Scientist: The surface this minibinder covers on lipoprotein signal peptidase, from Pseudomonadota, runs from largely hydrophobic helices, past a small polar patch, to strands and loops rich in aromatic residues.

The target is: MKPRFALWVTFAVVVVILDQLTKQLMLNWLHEGDAVPMTDFFSLVLLYNRGAAFSFLAEHSGWQRWFFVGLAGVICLWLLRLTWRHQRERLQPFAFALIIGGAIGNVVDRLWHGAVVDFLYFHAGRYGWPAFNLADSAIFLGVCLMLWAQLRDARRQSAQENHS

The starting binder is: MSEKEKKEVKAFLEFVKKAKEILLPIEPDLGENLDIVIKAYEKTGGKSLPPPADEMGQSGLYDILKKHFN

Predicted complex (target, then binder):
């Protein structure tokens, strides 16, 4: 097995561990529906996010979490394959590991709680950003880095063709 | 706004929309939350970020925090 693949897998595992640790700390400290103002612009909350897609499928209780678990599983397997192919690069496999770690972190919540645990809430007066967690942050960052890598590679290809 | 600033805002918004499309199948709730933010930003012409808390679709969050701000 190529040693860089193991490095990226380990990083994804670290992301999962940090995500679950932060969620467990909030679950031990808070109850569902609690809100603890930390500053004028940041509060810790405890919310279970069951998903808007669950509202559409609500009449078929219990199976919605398995649908999302399965979908995340397929995507994670595909990203692991891409990580294997790109393991000697830096930006792309880093982004893939963030997405994998975050996706698995939310899958664990769906299996364990039936919903994703959200606890980070940023706001300004009555304006606020939707509550999220560390896994969501990792997925968002990973997708942004993946897009950046695609843009960077496209510019490099164009520059090489112009100079050839 | 200057033409340069309008172009930069449009490019940023297109980047965020592409990010949303990619992450939607990975984590649908995150994608939906981003869609809410994008639509609020477009509705205000770029004057409001983040969206107002009373426009958020998250269950119970506005009601919980409403007590702390009233």
């Amino acid at each position: 097995m190529k040693p860089r693949f193991a490095l990226w897998v380990t990083f994804a595992v670290v992301v999962v561990i940090l995500d679950q640790l932060t969620k467990q700390l909030m679950l031990n400290w808070l109850h569902e529906g609690d809100a603890v103002p930390m500053t004028d612009f940041f509060s810790l909350v405890l919310l279970y996010n069951r998903g808007a897609a669950f509202s559409f499928l609500a009449e078929h209780s219990g199976w919605q979490r398995w649908f999302f678990v399965g979908l995340a599983g397929v995507i994670c397997l595909w990203l692991l394959r891409l990580t294997w192919r790109h393991q000697r690069e830096r930006l792309q496999p880093f982004a893939f590991a963030l997405i994998i770690g975050g996706a698995i972190g939310n899958v664990v919540d769906r299996l364990w709680h039936g919903a994703v645990v959200d606890f980070l809430y940023f706001h300004a007066g009555r304006y606020g950003w939707p509550a999220f967690n560390l896994a969501d942050s990792a997925i968002f960052l990973g997708v942004c880095l993946m897009l950046w890598a695609q843009l960077r590679d496209a510019r490099r290809q164009s520059a090489q063709e112009n100079h050839s | 706004m200057s033409e340069k600033e309008k172009k930069e805002v449009k490019a940023f918004l297109e980047f965020v929309k592409k990010a949303k499309e990619i992450l939607l199948p990975i984590e649908p709730d995150l994608g939906e939350n981003l869609d809410i933010v994008i639509k609020a930003y477009e509705k205000t012409g770029g004057k409001s970020l983040p969206p107002p808390a009373d426009e958020m679709g998250q269950s119970g969050l506005y009601d919980i925090l409403k007590k702390h701000f009233n």

Colleague: The structures and binding outcomes we discuss all come from a predictive model, with nothing measured. Each mutant is built on, and compared with, the best design so far, the current lead.

Scientist: Binder Ala53 makes a backbone hydrogen bond with target Arg126. What does Ala53 to Ser do?

Colleague: It is computed to be neutral, so the starting design stays. Serine keeps no steady contact, which suggests that bond is dispensable here.

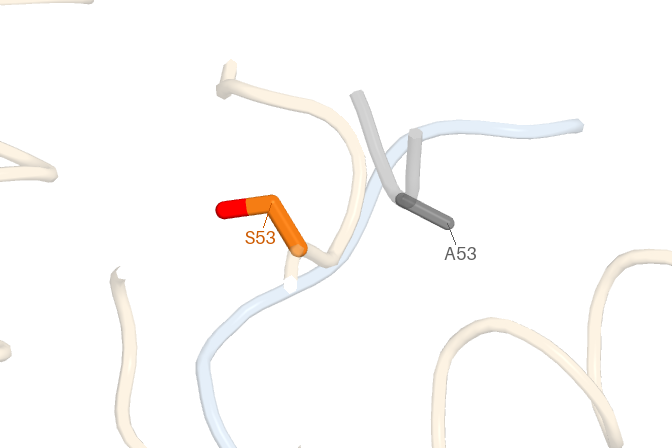
Ala53 to Ser, with the old side chain gray and the new orange; target residues, elsewhere blue, are too distant to appear. Only one of the repeated predictions is pictured each time, with dashes for its possible hydrogen bonds; the discussion ignores those that don't recur across predictions.

Scientist: And Leu23 to Lys with Glu32 to Lys? The leucine, in helix 1, rests against target Ile139 and Phe140, while the glutamate grazes target Ala52.

Colleague: The pair is less likely to bind, by the model, and has no reliable placement. Burying a charge against hydrophobic residues could be responsible, but the substitutions aren't separated.

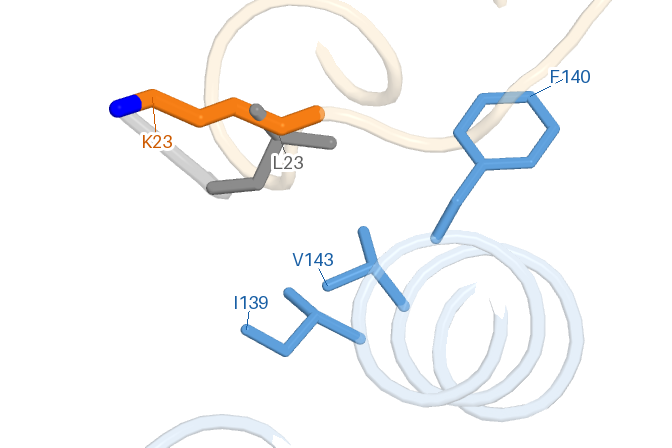
Leu23 to Lys, overlaid on the earlier pose beside target Ile139, Phe140 and Val143.

Scientist: What about Glu32 to Pro alone, at that light contact with target Ala52?

Colleague: It is computed to be unfavorable. No convincing complex emerges, perhaps because proline disrupts the binder's helix 2.

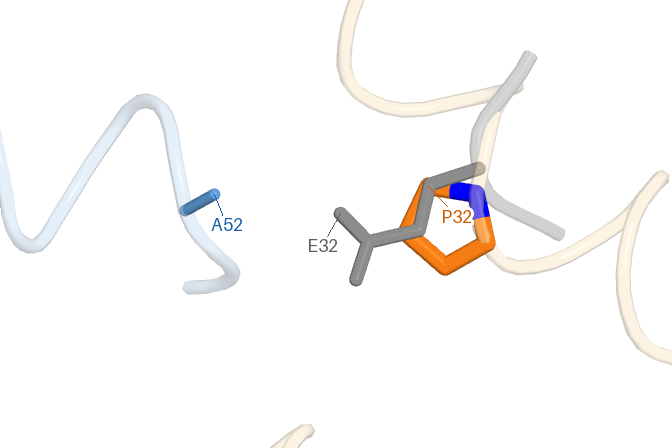
Glu32 to Pro, near target Ala52.

Scientist: In helix 3, Leu65 leans on target Tyr121. How does Leu65 to His fare?

Colleague: By the model, it is more likely to bind, and it becomes the current lead. Histidine keeps that packing and hydrogen-bonds to target Tyr121 and the Gly125 backbone, so its ring probably satisfies polar groups that leucine cannot.

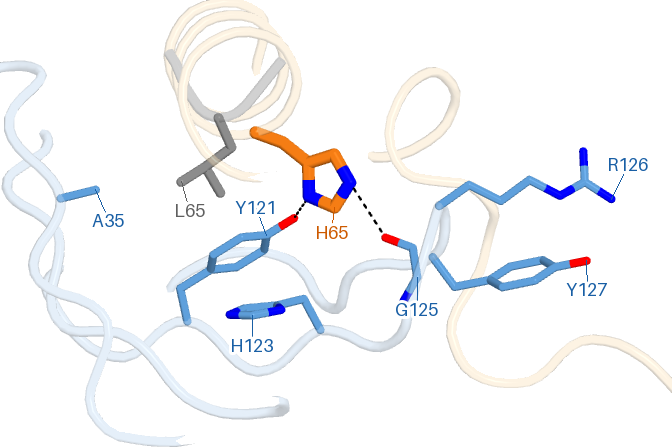
Leu65 to His, with target Tyr121, Gly125 and Arg126.

Scientist: The binder's loop residue Pro50 lies against target Tyr127, Gly128 and Trp129. What of Pro50 to Phe?

Colleague: That is computed to be strongly favorable and is carried forward. Phenylalanine retains target Gly128 and Trp129 and reaches Phe122 and His123. Its broad ring probably covers these aromatic strands more fully.

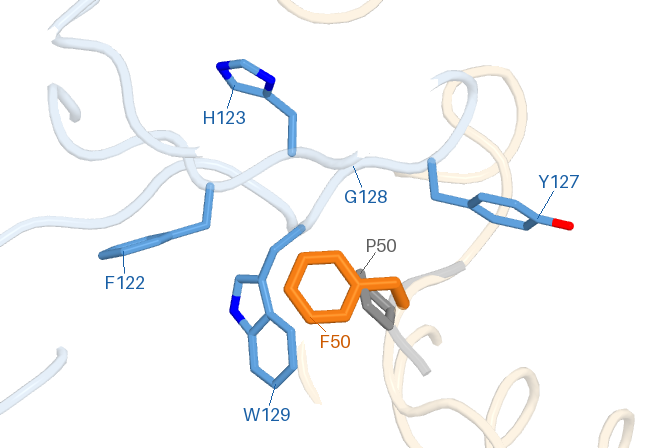
Pro50 to Phe, among target Phe122, His123 and Trp129.

Scientist: Ala19, in helix 1, only brushes target Val143, Cys144 and Leu147. What happens with Ala19 to Arg?

Colleague: The model makes it far less likely to bind. Arginine reaches target Phe140, Cys144 and Leu147, but these offer its charge no partner, and its bulk may crowd the helices.

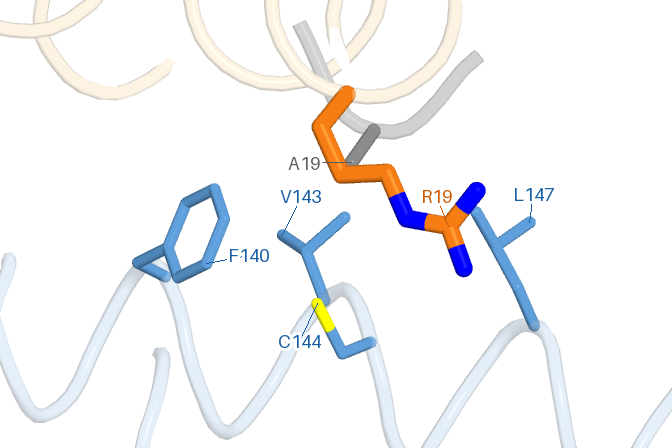
Ala19 to Arg, facing target Phe140, Cys144 and Leu147.

Scientist: Take Met56 to Tyr with Gly60 to Val. The methionine touches target Tyr121, Gly128 and Trp129, and the glycine just reaches target Leu47.

Colleague: Together they are computed to be unfavorable. Valine settles against target Leu47, but tyrosine finds no lasting contact. Losing methionine's flexible fit may be the cost, though either substitution could contribute.

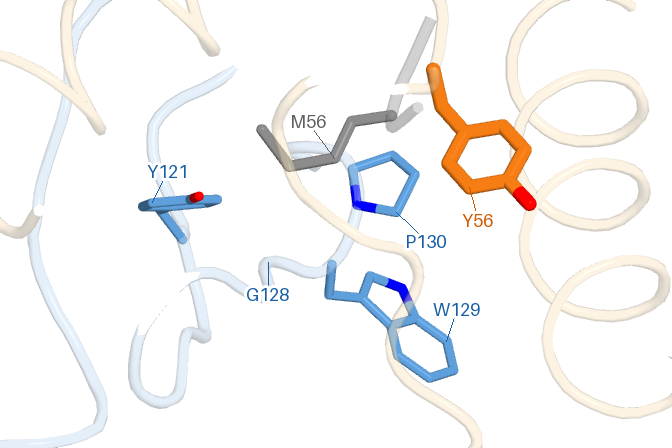
Met56 to Tyr, with target Tyr121, Gly128, Trp129 and Pro130.

Scientist: How about Val16 to Leu with Leu23 to Ile? The valine has no steady target contact, and Leu23 now touches target Phe140.

Colleague: This mutant is more likely to bind, by the model, and takes over as the current lead. Leu16 skims target Phe140, while Ile23 meets target Ile139, Phe140 and Val143. The branched isoleucine may fit that hydrophobic face better, but the credit belongs to the pair.

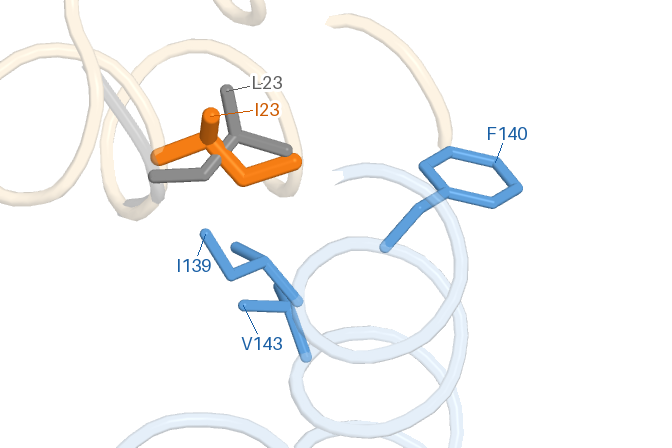
Leu23 to Ile, against target Ile139, Phe140 and Val143.

Scientist: Binder Phe50 now sits on target Phe122, Gly128 and Trp129. What does Phe50 to Ile give?

Colleague: Predicted binding is about the same, so phenylalanine stays. Isoleucine contacts target Tyr127 and Gly128, apparently an adequate alternative for a hydrophobic side chain.

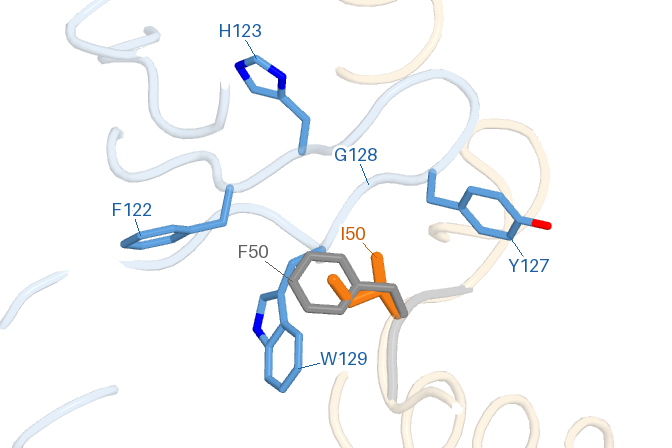
Phe50 to Ile, beside target Phe122, Tyr127 and Gly128.

Scientist: Consider Glu27 to Asp with Ala53 to Met. The glutamate hydrogen-bonds to target Asn106, forms a salt bridge with Arg110 and touches Ile139; the alanine has its backbone bond to target Arg126.

Colleague: The computed effect is unfavorable. Those interactions survive, and methionine adds target Tyr121 and Tyr127, but aspartate lies near the like charge of target Asp136. Repulsion is plausible, although neither substitution is isolated.

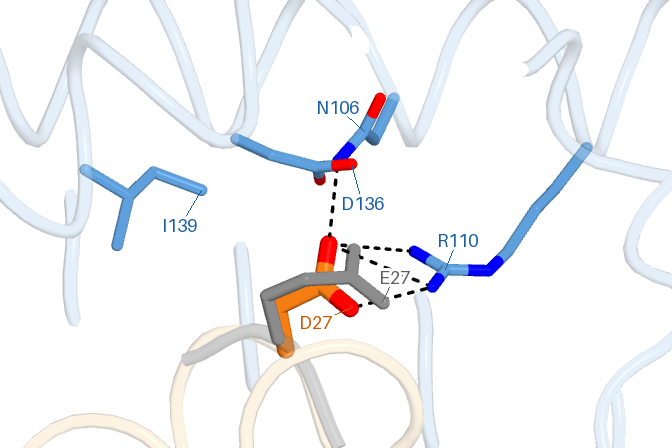
Glu27 to Asp, with target Asn106, Arg110 and Asp136.

Scientist: And His68 to Arg, where helix 3 meets target Ala35?

Colleague: It is about as likely to bind, by the model, and isn't adopted. Arginine only grazes target Pro37, and binder Phe69 loses some packing, suggesting a tolerant edge of the interface.

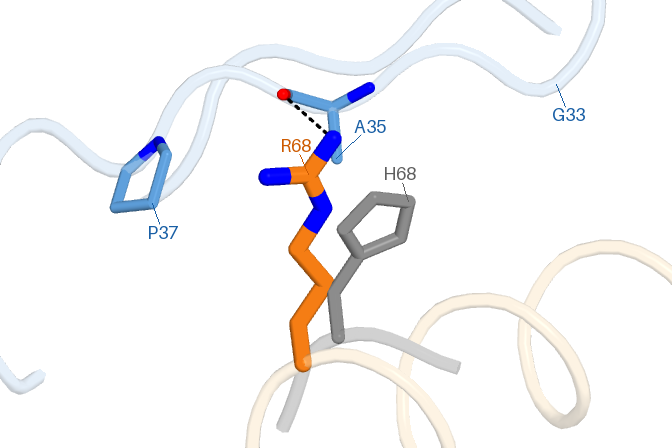
His68 to Arg, near target Gly33, Ala35 and Pro37.

Scientist: What does Phe50 to His do to the ring's contact with target Phe122, Gly128 and Trp129?

Colleague: It is computed to be strongly unfavorable. Only the contact with target Trp129 remains. Since isoleucine is tolerated, histidine's polarity is a likelier cause than its smaller size.

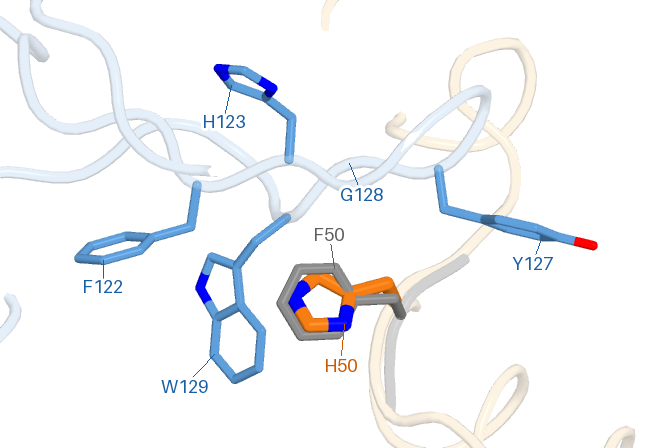
Phe50 to His, beside target Phe122, Gly128 and Trp129.

Scientist: And Phe50 to Val, starting from those same contacts?

Colleague: The model finds little difference, and the current lead stands. Valine lies on target Tyr127, Gly128 and Trp129, consistent with a hydrophobic preference. Proline touches those residues too, so contacts alone don't explain its poorer showing.

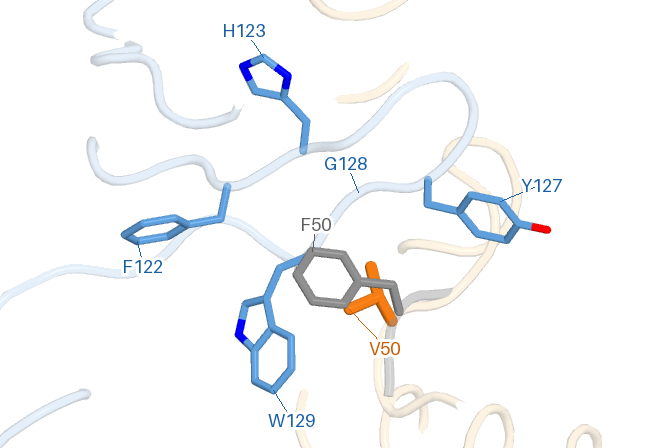
Phe50 to Val, beside target Tyr127, Gly128 and Trp129.

Scientist: What about Glu27 to Trp, at the loop position touching target Asn106, Arg110 and Ile139?

Colleague: It comes out neutral in the prediction, so glutamate remains. Tryptophan gives up the hydrogen bond and salt bridge but lies against target Asn106, Val107 and Val116, which may compensate.

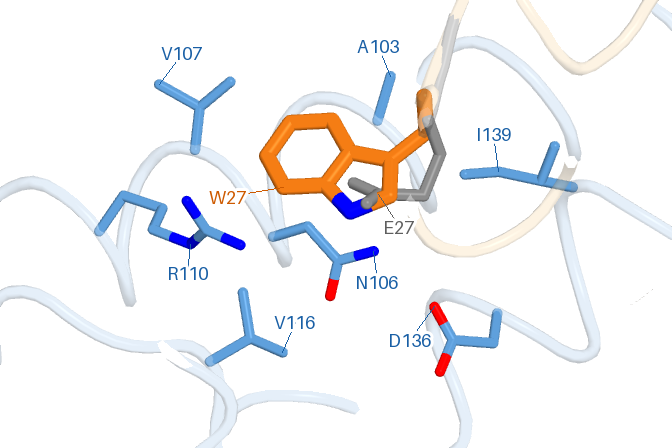
Glu27 to Trp, among target Asn106, Val107, Arg110 and Val116.

Scientist: Take Phe15 to Leu with Gln58 to Val. The phenylalanine touches target Cys144 and Leu147; the glutamine touches target Pro130 and Ala131, hydrogen-bonding to the latter's backbone.

Colleague: Binding is less likely, by the model. Leucine keeps only target Leu147, and valine has no stable partner. Its side chain cannot make glutamine's hydrogen bond, though reduced packing at position 15 may also matter.

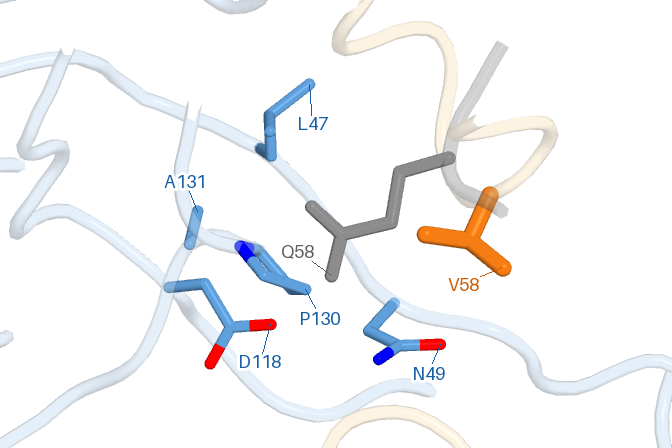
Gln58 to Val, near target Pro130 and Ala131.

Scientist: And Phe15 to Tyr alone, against target Cys144 and Leu147?

Colleague: Computed binding hardly changes, and it isn't kept. Tyrosine retains both contacts, adds target Leu151 and hydrogen-bonds to the Cys144 backbone. The contacts don't explain why that brings no gain.

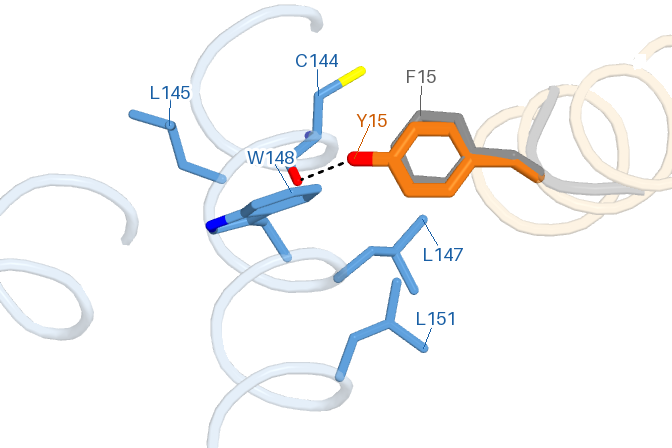
Phe15 to Tyr, facing target Cys144, Leu147 and Leu151.

Scientist: Binder Pro51 rests on target Gly128, and their backbones share a hydrogen bond. How does Pro51 to Phe fare?

Colleague: That substitution is computed to be unfavorable. The bond persists, but the packing goes. Proline's rigidity may help hold this loop against the target strand.

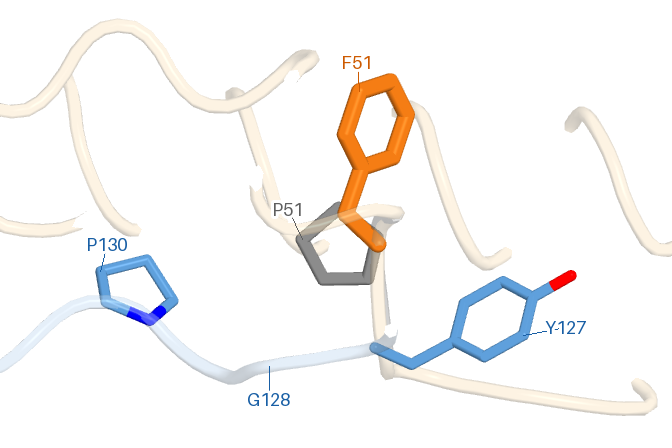
Pro51 to Phe, with target Tyr127, Gly128 and Pro130.

Scientist: What of Ile26 to Pro with Ile64 to Val? The first contacts target Ile75, Ile99 and Ile139, the second target Gly33, Val45 and Leu47.

Colleague: By the model, this mutant is far less likely to bind. It has no dependable bound arrangement. Proline may distort the end of helix 1 and valine may loosen helix 3's packing, but their shares are unknown.

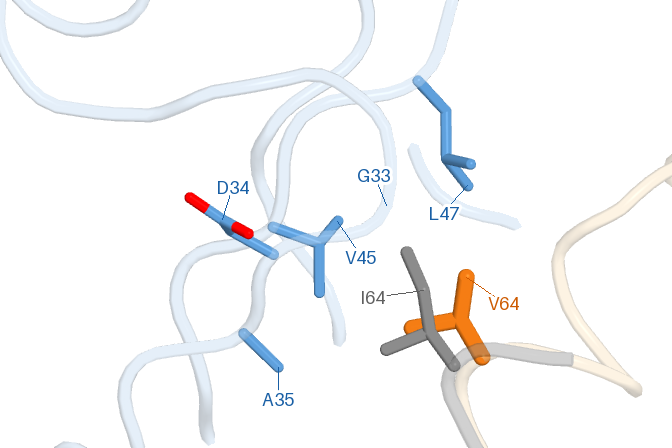
Ile64 to Val, near target Gly33, Val45 and Leu47.

Scientist: Which design ranks best overall?

Colleague: The one carrying Leu65 to His, Pro50 to Phe, Val16 to Leu and Leu23 to Ile. It is predicted to be far more likely to bind than the start, with a confidently modelled interface.

Its sequence is: MSEKEKKEVKAFLEFLKKAKEIILPIEPDLGENLDIVIKAYEKTGGKSLFPPADEMGQSGLYDIHKKHFN

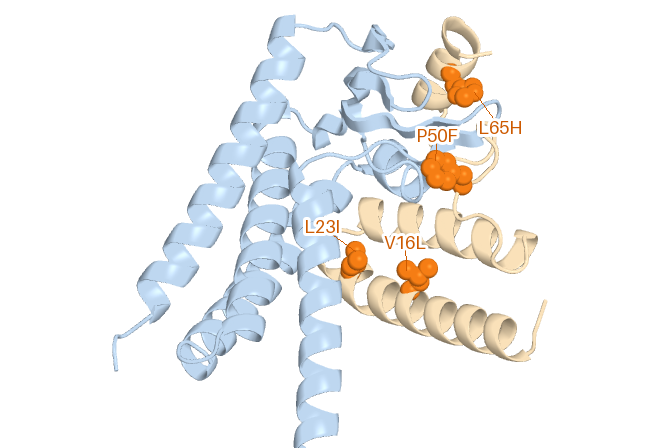
The final complex, with the target pale blue, the binder pale orange and side chains differing from the start as orange spheres.

Scientist: So what does this target want from a binder?

Colleague: The predictions favor hydrophobic side chains along the target helix from Ile139 to Leu147, supplied by binder Phe15, Ile22, Ile23, Ile26, Leu30 and Leu34, with a small alanine at 19. Against the target's aromatic strands, they favor phenylalanine, isoleucine or valine at binder position 50, proline at 51 and a hydrogen-bonding histidine at 65. Binder position 27 accepts either glutamate's salt bridge or tryptophan's packing. Binder Met56 and Gln58 seem worth keeping, though that evidence, as for positions 23 and 26, comes from paired substitutions.

They disfavor charge facing the hydrophobic helix, histidine at binder position 50, and new prolines in the binder's helices. Extra contacts alone don't ensure better predicted binding, so match each side chain's chemistry to the surface it meets.